# Substitutions in a nanobody against a putative glutamine amidotransferase

Target, a putative glutamine amidotransferase from Facklamia: MQPIIAITGSITPIQNDPNYAAFDATYTPHFFVEAVIEAGGIPIILPINNNYPVEAILNKVDGLLLTGGHDVDPRFYQEEPHVKIGSLNLDRDHHELKLIKHFMQAGKPMLGVCRGMQLINILQGGSLYQDLSLYPDWAIQHVQKSELDRVTHRVKIDPNSRLGQWMGTGDYVNSLHHQAIKDLGQDLKAIAWSGDQLIEAIESTNPAVDLLAVQWHPELTHQNQESSRAIFKDLVERASNKK

Starting nanobody (both chains numbered sequentially): DVQLVESGGGLVQAGGSLRVSCAASGRGLEIYTVGWFRQAPGKEREFVAAIRLILDNTYYADSVKGRFTISRDSAKNTVYLQMNSLKPEDTAVYYCAASQMLPIRLLRRPDKYDYWGQGTQVTVSS

Folding the sequences together gives this model.
Amino acid sequence: MQPIIAITGSITPIQNDPNYAAFDATYTPHFFVEAVIEAGGIPIILPINNNYPVEAILNKVDGLLLTGGHDVDPRFYQEEPHVKIGSLNLDRDHHELKLIKHFMQAGKPMLGVCRGMQLINILQGGSLYQDLSLYPDWAIQHVQKSELDRVTHRVKIDPNSRLGQWMGTGDYVNSLHHQAIKDLGQDLKAIAWSGDQLIEAIESTNPAVDLLAVQWHPELTHQNQESSRAIFKDLVERASNKK
Amino acid sequence: DVQLVESGGGLVQAGGSLRVSCAASGRGLEIYTVGWFRQAPGKEREFVAAIRLILDNTYYADSVKGRFTISRDSAKNTVYLQMNSLKPEDTAVYYCAASQMLPIRLLRRPDKYDYWGQGTQVTVSS
């Protein structure tokens, strides 16, 4: 039976008719949906809402995919907002922190993408560079100006990690992030690094917690890159094995 | 919003044991950090132990490591500090404190905790 993969939703105003006010819509970038289907999973979108108990979904879904987007509110790592902080959504932060906690406690597989990796790190007591201008060794264009479905910079990869089994000791990735992990959280291990030494992927050191997270956007390269498809296939396979 | 009530303090002989409790009430406590701090007369408030409730990770001051154990009962929203092999130097008012999502580098700092209990006296006689 195909595993059900919950994809975290975001919210955006849409305006279909200029004579009417825009209204908020729950959405996820469609590339995540395509990547999960291609990997053999059944995708569902989880709406942002703090009025329903997130623990109620644990028995109904087999894995969690944390999507990118909003910056995480710096109050969750005890910092004042930097002038270059991007868009925040506090309800999304609260909702996804609860999702991650419950999936970790249940031992259910997770994949974090971009913001998703950063939020896992913050939940585990880490912190972020709120903007790469705060990173003293910043030397690589992490907000790439070229097409987002193309890879632009290399990452070094721990060959003994799960990620290393598909990508070896290094590979090229795309990049669309102005924030990065600063202090790594508890029970997390870095498994990939950019040329300027930013953490680009993490896994758990706690064997009861099943996670992989990456800083790049494999959903945007999955049509062009086998290693990107392998990341989503890995999530689906882990979700199938944990049923 | 969060309220903290300590209990279980008292007088105990050196070498003895005592358990203090922190009963917590409020919303969203599942992602809080709860810390124990202590203050002896004439001294500044010092870190004793903390637990991050998200996954029950625990942290200790070097002076109590191996003797004290912090734990929680999630069914009762209560955090415990089990204090074994007590010394006269452990005599202090023990305070429970809590804050949302404290990063590891800050959990030893009393100024980073938003909510505080009233404290409970622990006295260790020689």
């Amino acid at each position: 039976m195909q595993p059900i993969i919950a994809i975290t939703g975001s919210i955006t105003p849409i305006q279909n008719d200029p004579n009417y006010a825009a209204f908020d819509a729950t959405y996820t970038p469609h590339f995540f949906v395509e990547a999960v289907i291609e990997a053999g999973g059944i995708p569902i979108i989880l709406p942002i809402n703090n009025n329903y108990p997130v623990e109620a979904i644990l028995n109904k879904v087999d894995g969690l995919l944390l999507t990118g987007g909003h910056d995480v509110d710096p109050r969750f790592y005890q910092e004042e907002p930097h002038v270059k902080i991007g868009s925040l959504n506090l309800d999304r932060d609260h909702h996804e922190l609860k999702l991650i906690k419950h999936f970790m406690q249940a031992g259910k597989p997770m994949l974090g993408v971009c913001r998703g990796m950063q939020l896992i790190n913050i939940l585990q007591g880490g912190s972020l560079y709120q903007d790469l201008s705060l990173y003293p060794d910043w030397a690589i264009q992490h907000v790439q100006k070229s097409e987002l479905d193309r890879v632009t910079h290399r990452v070094k990869i721990d060959p003994n990690s799960r990620l290393g089994q598909w990508m070896g000791t290094g590979d090229y990735v795309n990049s669309l992030h102005h924030q990065a992990i600063k202090d790594l959280g508890q029970d997390l291990k870095a498994i990939a690094w950019s040329g300027d030494q930013l953490i680009e992927a993490i896994e758990s050191t706690n064997p009861a917690v099943d996670l992989l997270a990456v800083q790049w956007h494999p959903e945007l390269t999955h049509q062009n890159q086998e290693s990107s498809r392998a990341i989503f296939k890995d999530l689906v396979e882990r979700a199938s094995n944990k049923k | 919003d969060v309220q903290l009530v300590e209990s279980g303090g008292g007088l105990v002989q050196a070498g003895g044991s005592l358990r203090v409790s922190c009963a917590a009430s409020g919303r969203g406590l599942e992602i809080y950090t709860v810390g124990w701090f202590r203050q002896a007369p004439g001294k500044e408030r010092e870190f004793v132990a903390a637990i991050r409730l998200i996954l029950d990770n625990t942290y200790y001051a070097d002076s109590v490591k191996g003797r004290f154990t912090i734990s929680r009962d999630s069914a009762k929203n209560t955090v415990y500090l089990q204090m074994n092999s007590l010394k006269p130097e452990d005599t202090a008012v023990y305070y429970c404190a809590a804050s949302q999502m404290l990063p590891i580098r800050l959990l030893r700092r009393p100024d980073k905790y938003d909510y505080w209990g009233q404290g409970t006296q622990v006295t260790v006689s020689s």

All structures and effects on binding described here came from computation rather than experiment.

## Gln100Glu/Met101Leu

In the binder's CDR3, Gln100 lay against target Phe76, and Met101 against target Phe76, Leu97, Ile122 and Leu123. The substitutions were predicted to strengthen binding, and this design became the reference. Glu100 kept Phe76 and hydrogen-bonded to target His94, while Leu101 retained every partner but Ile122. Binder Glu30 also gained a hydrogen bond to target His102. Leucine plausibly suited this hydrophobic helical patch, although neither substitution could be credited alone.

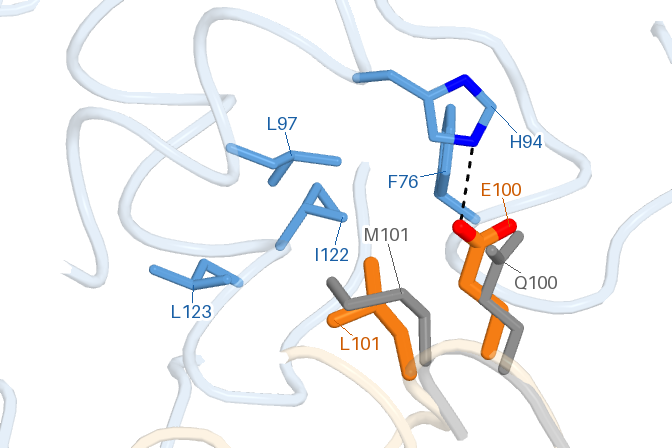
Gln100Glu/Met101Leu with target Phe76, His94, Leu97, Ile122 and Leu123, showing old side chains in gray, new ones in orange and target residues in blue. Only one of the repeated predictions is pictured each time, with dashes for its possible hydrogen bonds; only those that persist from model to model count as bonds in the text.

## Tyr59Val/Arg105Ser

Binder Tyr59 (CDR2) hydrogen-bonded to target Gln186, and Arg105 (CDR3) formed a salt bridge with target Asp183. Predicted affinity fell sharply, and the reference was kept. The nanobody could not be placed reliably, perhaps because the two short replacements removed both polar anchors at once.

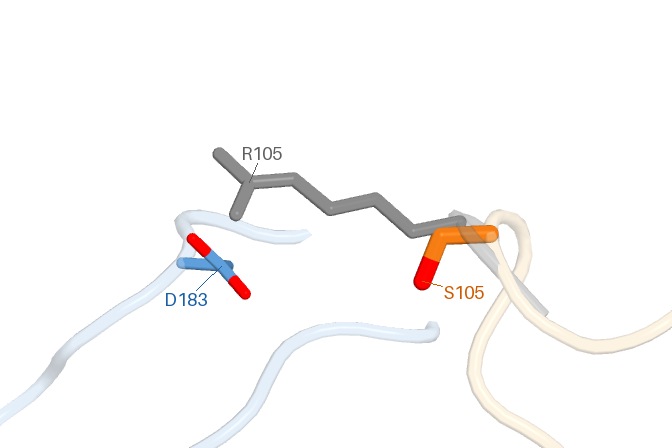
Arg105Ser with target Asp183.

## Ser99Asp/Leu106Ser

Both CDR3 residues met target Gln78, Ser99 marginally and Leu106 through packing. Predicted affinity was essentially unchanged, so the design was not adopted. Asp99 remained peripheral, Ser106 hydrogen-bonded to Gln78, and binder Lys112 gained contact with it too. Polar contacts with this glutamine may have compensated for the lost packing.

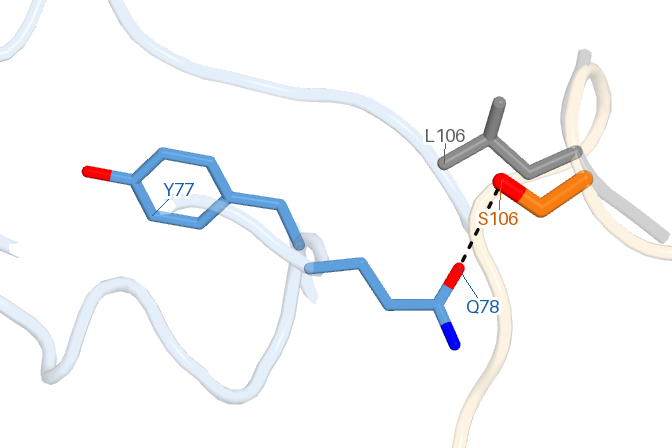
Leu106Ser with target Tyr77 and Gln78.

## Arg105His/Leu106Glu

In the reference, binder Arg105 paired with target Asp183 and Leu106 rested on target Gln78. These substitutions were expected to reduce affinity and were dropped. His105 and Glu106 only grazed those partners, although binder Ile104 gained contact with target Gly185. Histidine, shorter and mostly uncharged, was probably a poor substitute in the salt bridge.

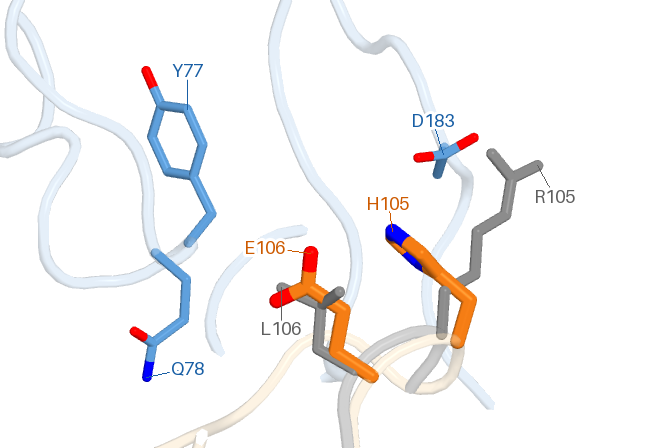
Arg105His/Leu106Glu with target Tyr77, Gln78 and Asp183.

## Leu53Tyr/Pro103Leu

Binder Leu53 (CDR2) brushed target Lys101, while Pro103 (CDR3) sat against target Tyr77 and Gln78. The pair was predicted to destabilize the complex severely and was discarded. No dependable binding mode emerged. Either larger side chain might have crowded the interface, but no contacts were available to confirm this.

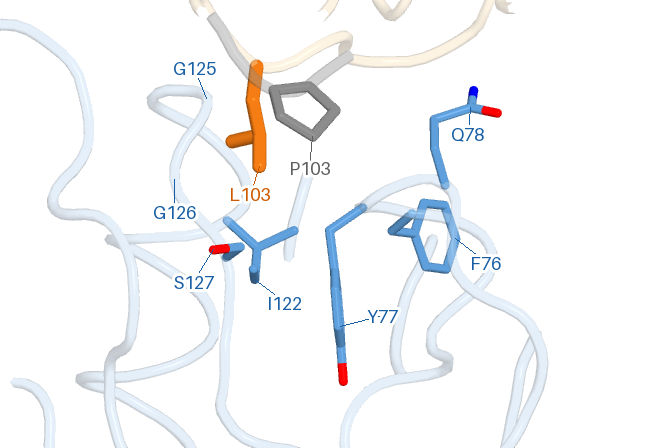
Pro103Leu, laid onto the reference pose, with target Phe76, Tyr77, Gln78 and Gly125.

## Arg52Phe/Leu101Arg

Binder Arg52 (CDR2) hydrogen-bonded to the backbone of target Leu123 and contacted Gln124, while binder Leu101 covered target Phe76, Leu97 and Leu123. A large drop in predicted affinity left the reference in place. The variant's orientation was uncertain. Phenylalanine could not donate the hydrogen bond and arginine would bring charge to a hydrophobic patch, so both may have contributed.

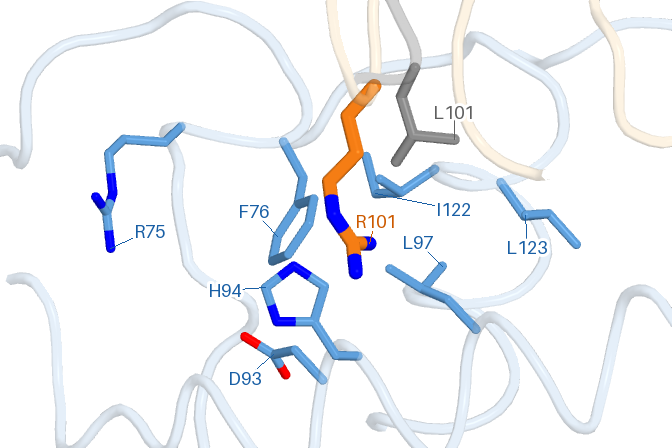
Leu101Arg, laid onto the reference pose, with target Phe76, His94, Leu97 and Leu123.

## Tyr59Gln/Leu101Ile

This design altered binder Tyr59, the partner of target Gln186, and binder Leu101, on the Phe76/Leu97/Leu123 patch. It was predicted to weaken binding greatly and was not retained. Again, no trustworthy pose was found. Glutamine may have lacked tyrosine's reach, or β-branched isoleucine may have fitted poorly despite being hydrophobic.

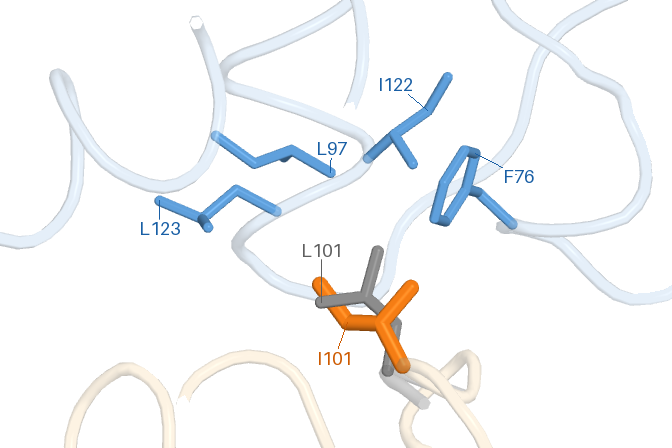
Leu101Ile with target Phe76, Leu97, Ile122 and Leu123.

## Ser99Tyr/Leu102Phe

Within CDR3, Ser99 skimmed target Gln78 and Leu102 packed against it. No appreciable change in affinity was expected, and the reference stood. Both rings lay on Gln78, as did binder Lys112, and Tyr99 hydrogen-bonded to the backbone of target Arg75. Binder Glu30 lost its bond to target His102. The site apparently had room for aromatic residues, with gains and losses roughly balanced.

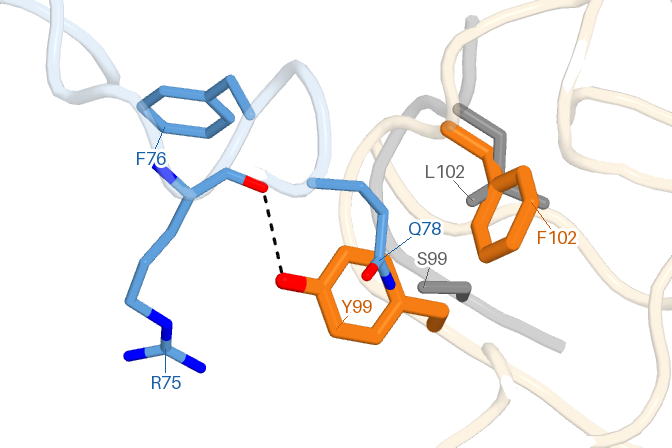
Ser99Tyr/Leu102Phe with target Arg75, Phe76 and Gln78.

## Glu30Ser/Leu101Arg

Binder Glu30 (CDR1) formed a salt bridge with target Lys101 and a hydrogen bond with His102, while binder Leu101 occupied the hydrophobic patch. Predicted affinity fell steeply, and the pair was set aside. The nanobody adopted a different pose, with Ser30 lacking a stable partner and Arg101 contacting target Gln78 and pairing with Glu80. That new salt bridge probably could not offset the lost packing and Glu30 contacts.

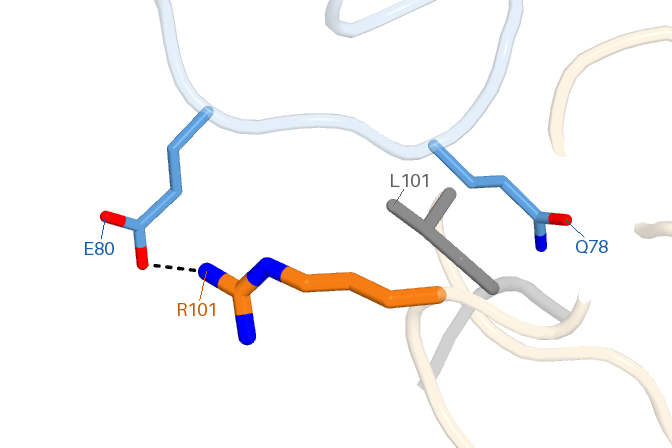
Leu101Arg, with the reference binder laid onto the variant's pose, beside target Gln78 and Glu80.

## Leu102Tyr/Arg105Lys

Binder Leu102 contacted target Gln78, and Arg105 bridged to target Asp183. The substitutions were expected to reduce affinity substantially and were not kept. Tyr102 and Lys105 preserved both interactions, and binder residues 100 and 101 gained backbone hydrogen bonds with Gln78. However, binder Glu30, Leu101 and Leu106 lost target His102, Leu123 and Gln78, respectively. A subtle loop rearrangement may have been responsible, though the contacts did not readily explain so large an effect.

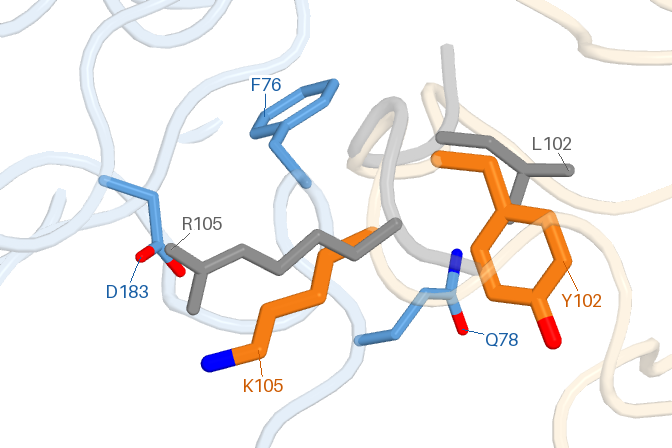
Leu102Tyr/Arg105Lys with target Phe76, Gln78 and Asp183.

## Glu100Pro/Pro103Lys

Binder Glu100 engaged target Phe76 and His94, and Pro103 lay on target Tyr77 and Gln78. Binding was predicted to weaken markedly, so the reference remained. Lys103 added hydrogen bonds with Tyr77 and Gln78 and a salt bridge to target Glu79, but Pro100 made only glancing contact with Gln78. Binder Glu30 lost both polar interactions, and Ile104 no longer packed on target Gly125. Proline at 100 may have distorted the loop, outweighing the lysine's new contacts.

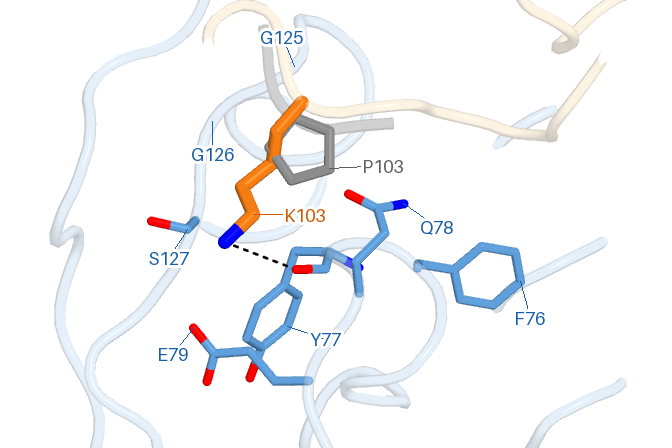
Pro103Lys with target Phe76, Tyr77, Gln78 and Glu79.

## Arg52His/Leu53Gln

In CDR2, Arg52 reached target Gln124 and the Leu123 backbone, whereas Leu53 scarcely met target Lys101. This design was predicted to destabilize the complex and was not carried forward. The pose shifted, leaving His52 without a consistent partner and Gln53 at the margin. Binder Glu30 exchanged its salt bridge and His102 bond for a backbone hydrogen bond with target Lys101. Histidine was probably too short to replace arginine.

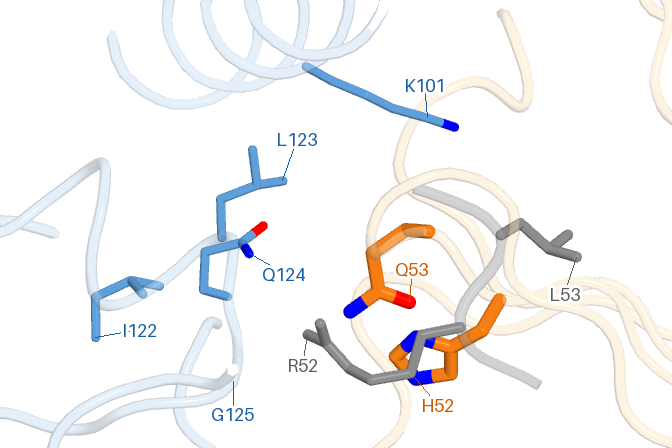
Arg52His/Leu53Gln with target Lys101, Leu123 and Gln124.

## Leu53Val/Tyr59Thr

Binder Leu53 sat at the edge of target Lys101, and Tyr59 hydrogen-bonded to target Gln186. Predicted affinity dropped considerably, and the reference was unchanged. Neither new residue held a lasting contact, and binder Leu55 moved from target Met104 and Gln105 to Leu123. Threonine's hydroxyl likely could not reach Gln186, consistent with the other Tyr59 replacements, although none was tested alone.

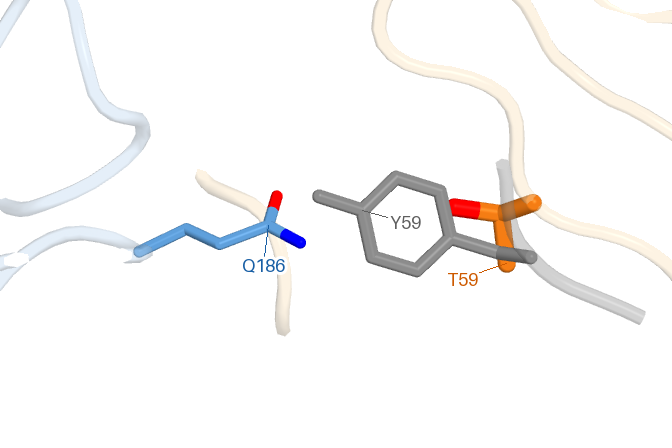
Tyr59Thr with target Gln186.

## Pro103Asp/Arg108Gln

In CDR3, Pro103 packed against target Tyr77 and Gln78, while Arg108 had no persistent partner. The pair was expected to enhance affinity and became the new reference. The pose shifted, and Asp103 stayed on Tyr77 while forming a backbone-to-backbone hydrogen bond with target Phe76. Gln108 remained unengaged. Binder Ile31 gained packing on target Phe76 and His94, and Ile54 a backbone hydrogen bond with target Lys101, while binder Glu30 and Leu55 lost some contacts.

Replacing proline freed a backbone NH, which may have outweighed repulsion from nearby target Asp183. That alone could not be the explanation, since the designs with leucine or lysine here fared poorly, albeit with other accompanying substitutions. A contribution from Gln108 also remained possible.

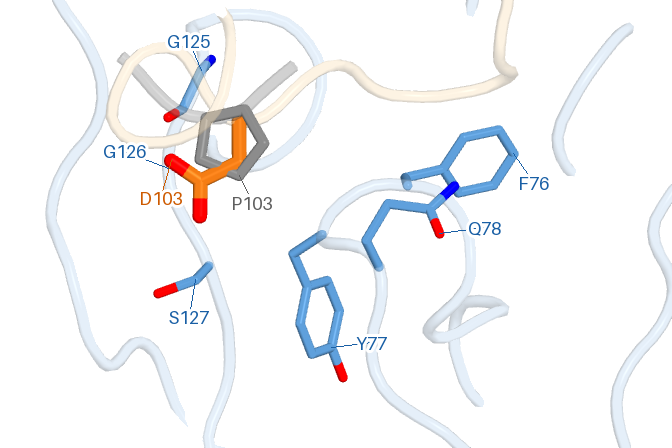
Pro103Asp with target Phe76, Tyr77, Gln78 and Gly125.

## Final design and target preferences

The best design carried Gln100Glu/Met101Leu/Pro103Asp/Arg108Gln and was predicted to bind far more strongly than the starting nanobody, with a confidently modelled interface.

Final sequence: DVQLVESGGGLVQAGGSLRVSCAASGRGLEIYTVGWFRQAPGKEREFVAAIRLILDNTYYADSVKGRFTISRDSAKNTVYLQMNSLKPEDTAVYYCAASELLDIRLLQRPDKYDYWGQGTQVTVSS

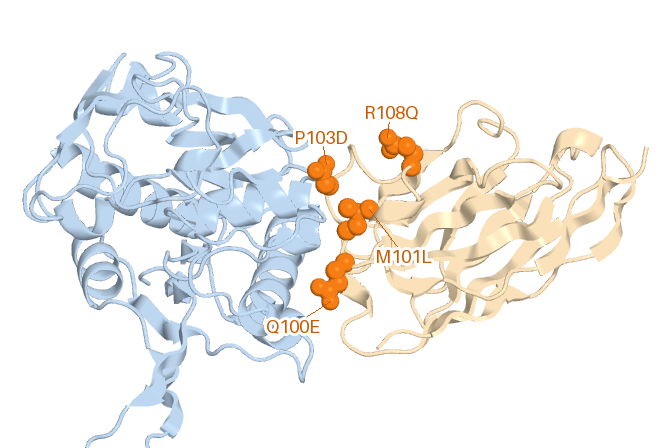
The final complex, with the target in pale blue, the binder in pale orange and the substituted side chains as orange spheres.

The predictions favored hydrophobic cover for target Phe76, Leu97 and Leu123, supplied in the final pose by binder Ile31, Leu102, Ile54 and Leu55. Leu101, which had occupied that patch, now lay on target Gln78. Binder Glu100 supplied an acidic partner for target Arg75, and the backbone at 102–104 hydrogen-bonded to the backbone of target Phe76 and Gly125.

Long polar side chains were favored around this core: binder Arg52 for the target Leu123 backbone, Tyr59 for Gln186, and Arg105 for Asp183 and the Leu184 backbone. Binder positions 99 and 106 appeared more tolerant. Because every substitution was tested in a pair, individual preferences remained inferences, but the predictions argued against replacing Arg52, Tyr59, Arg105 or Leu53, against arginine or isoleucine at 101, and against proline at 100.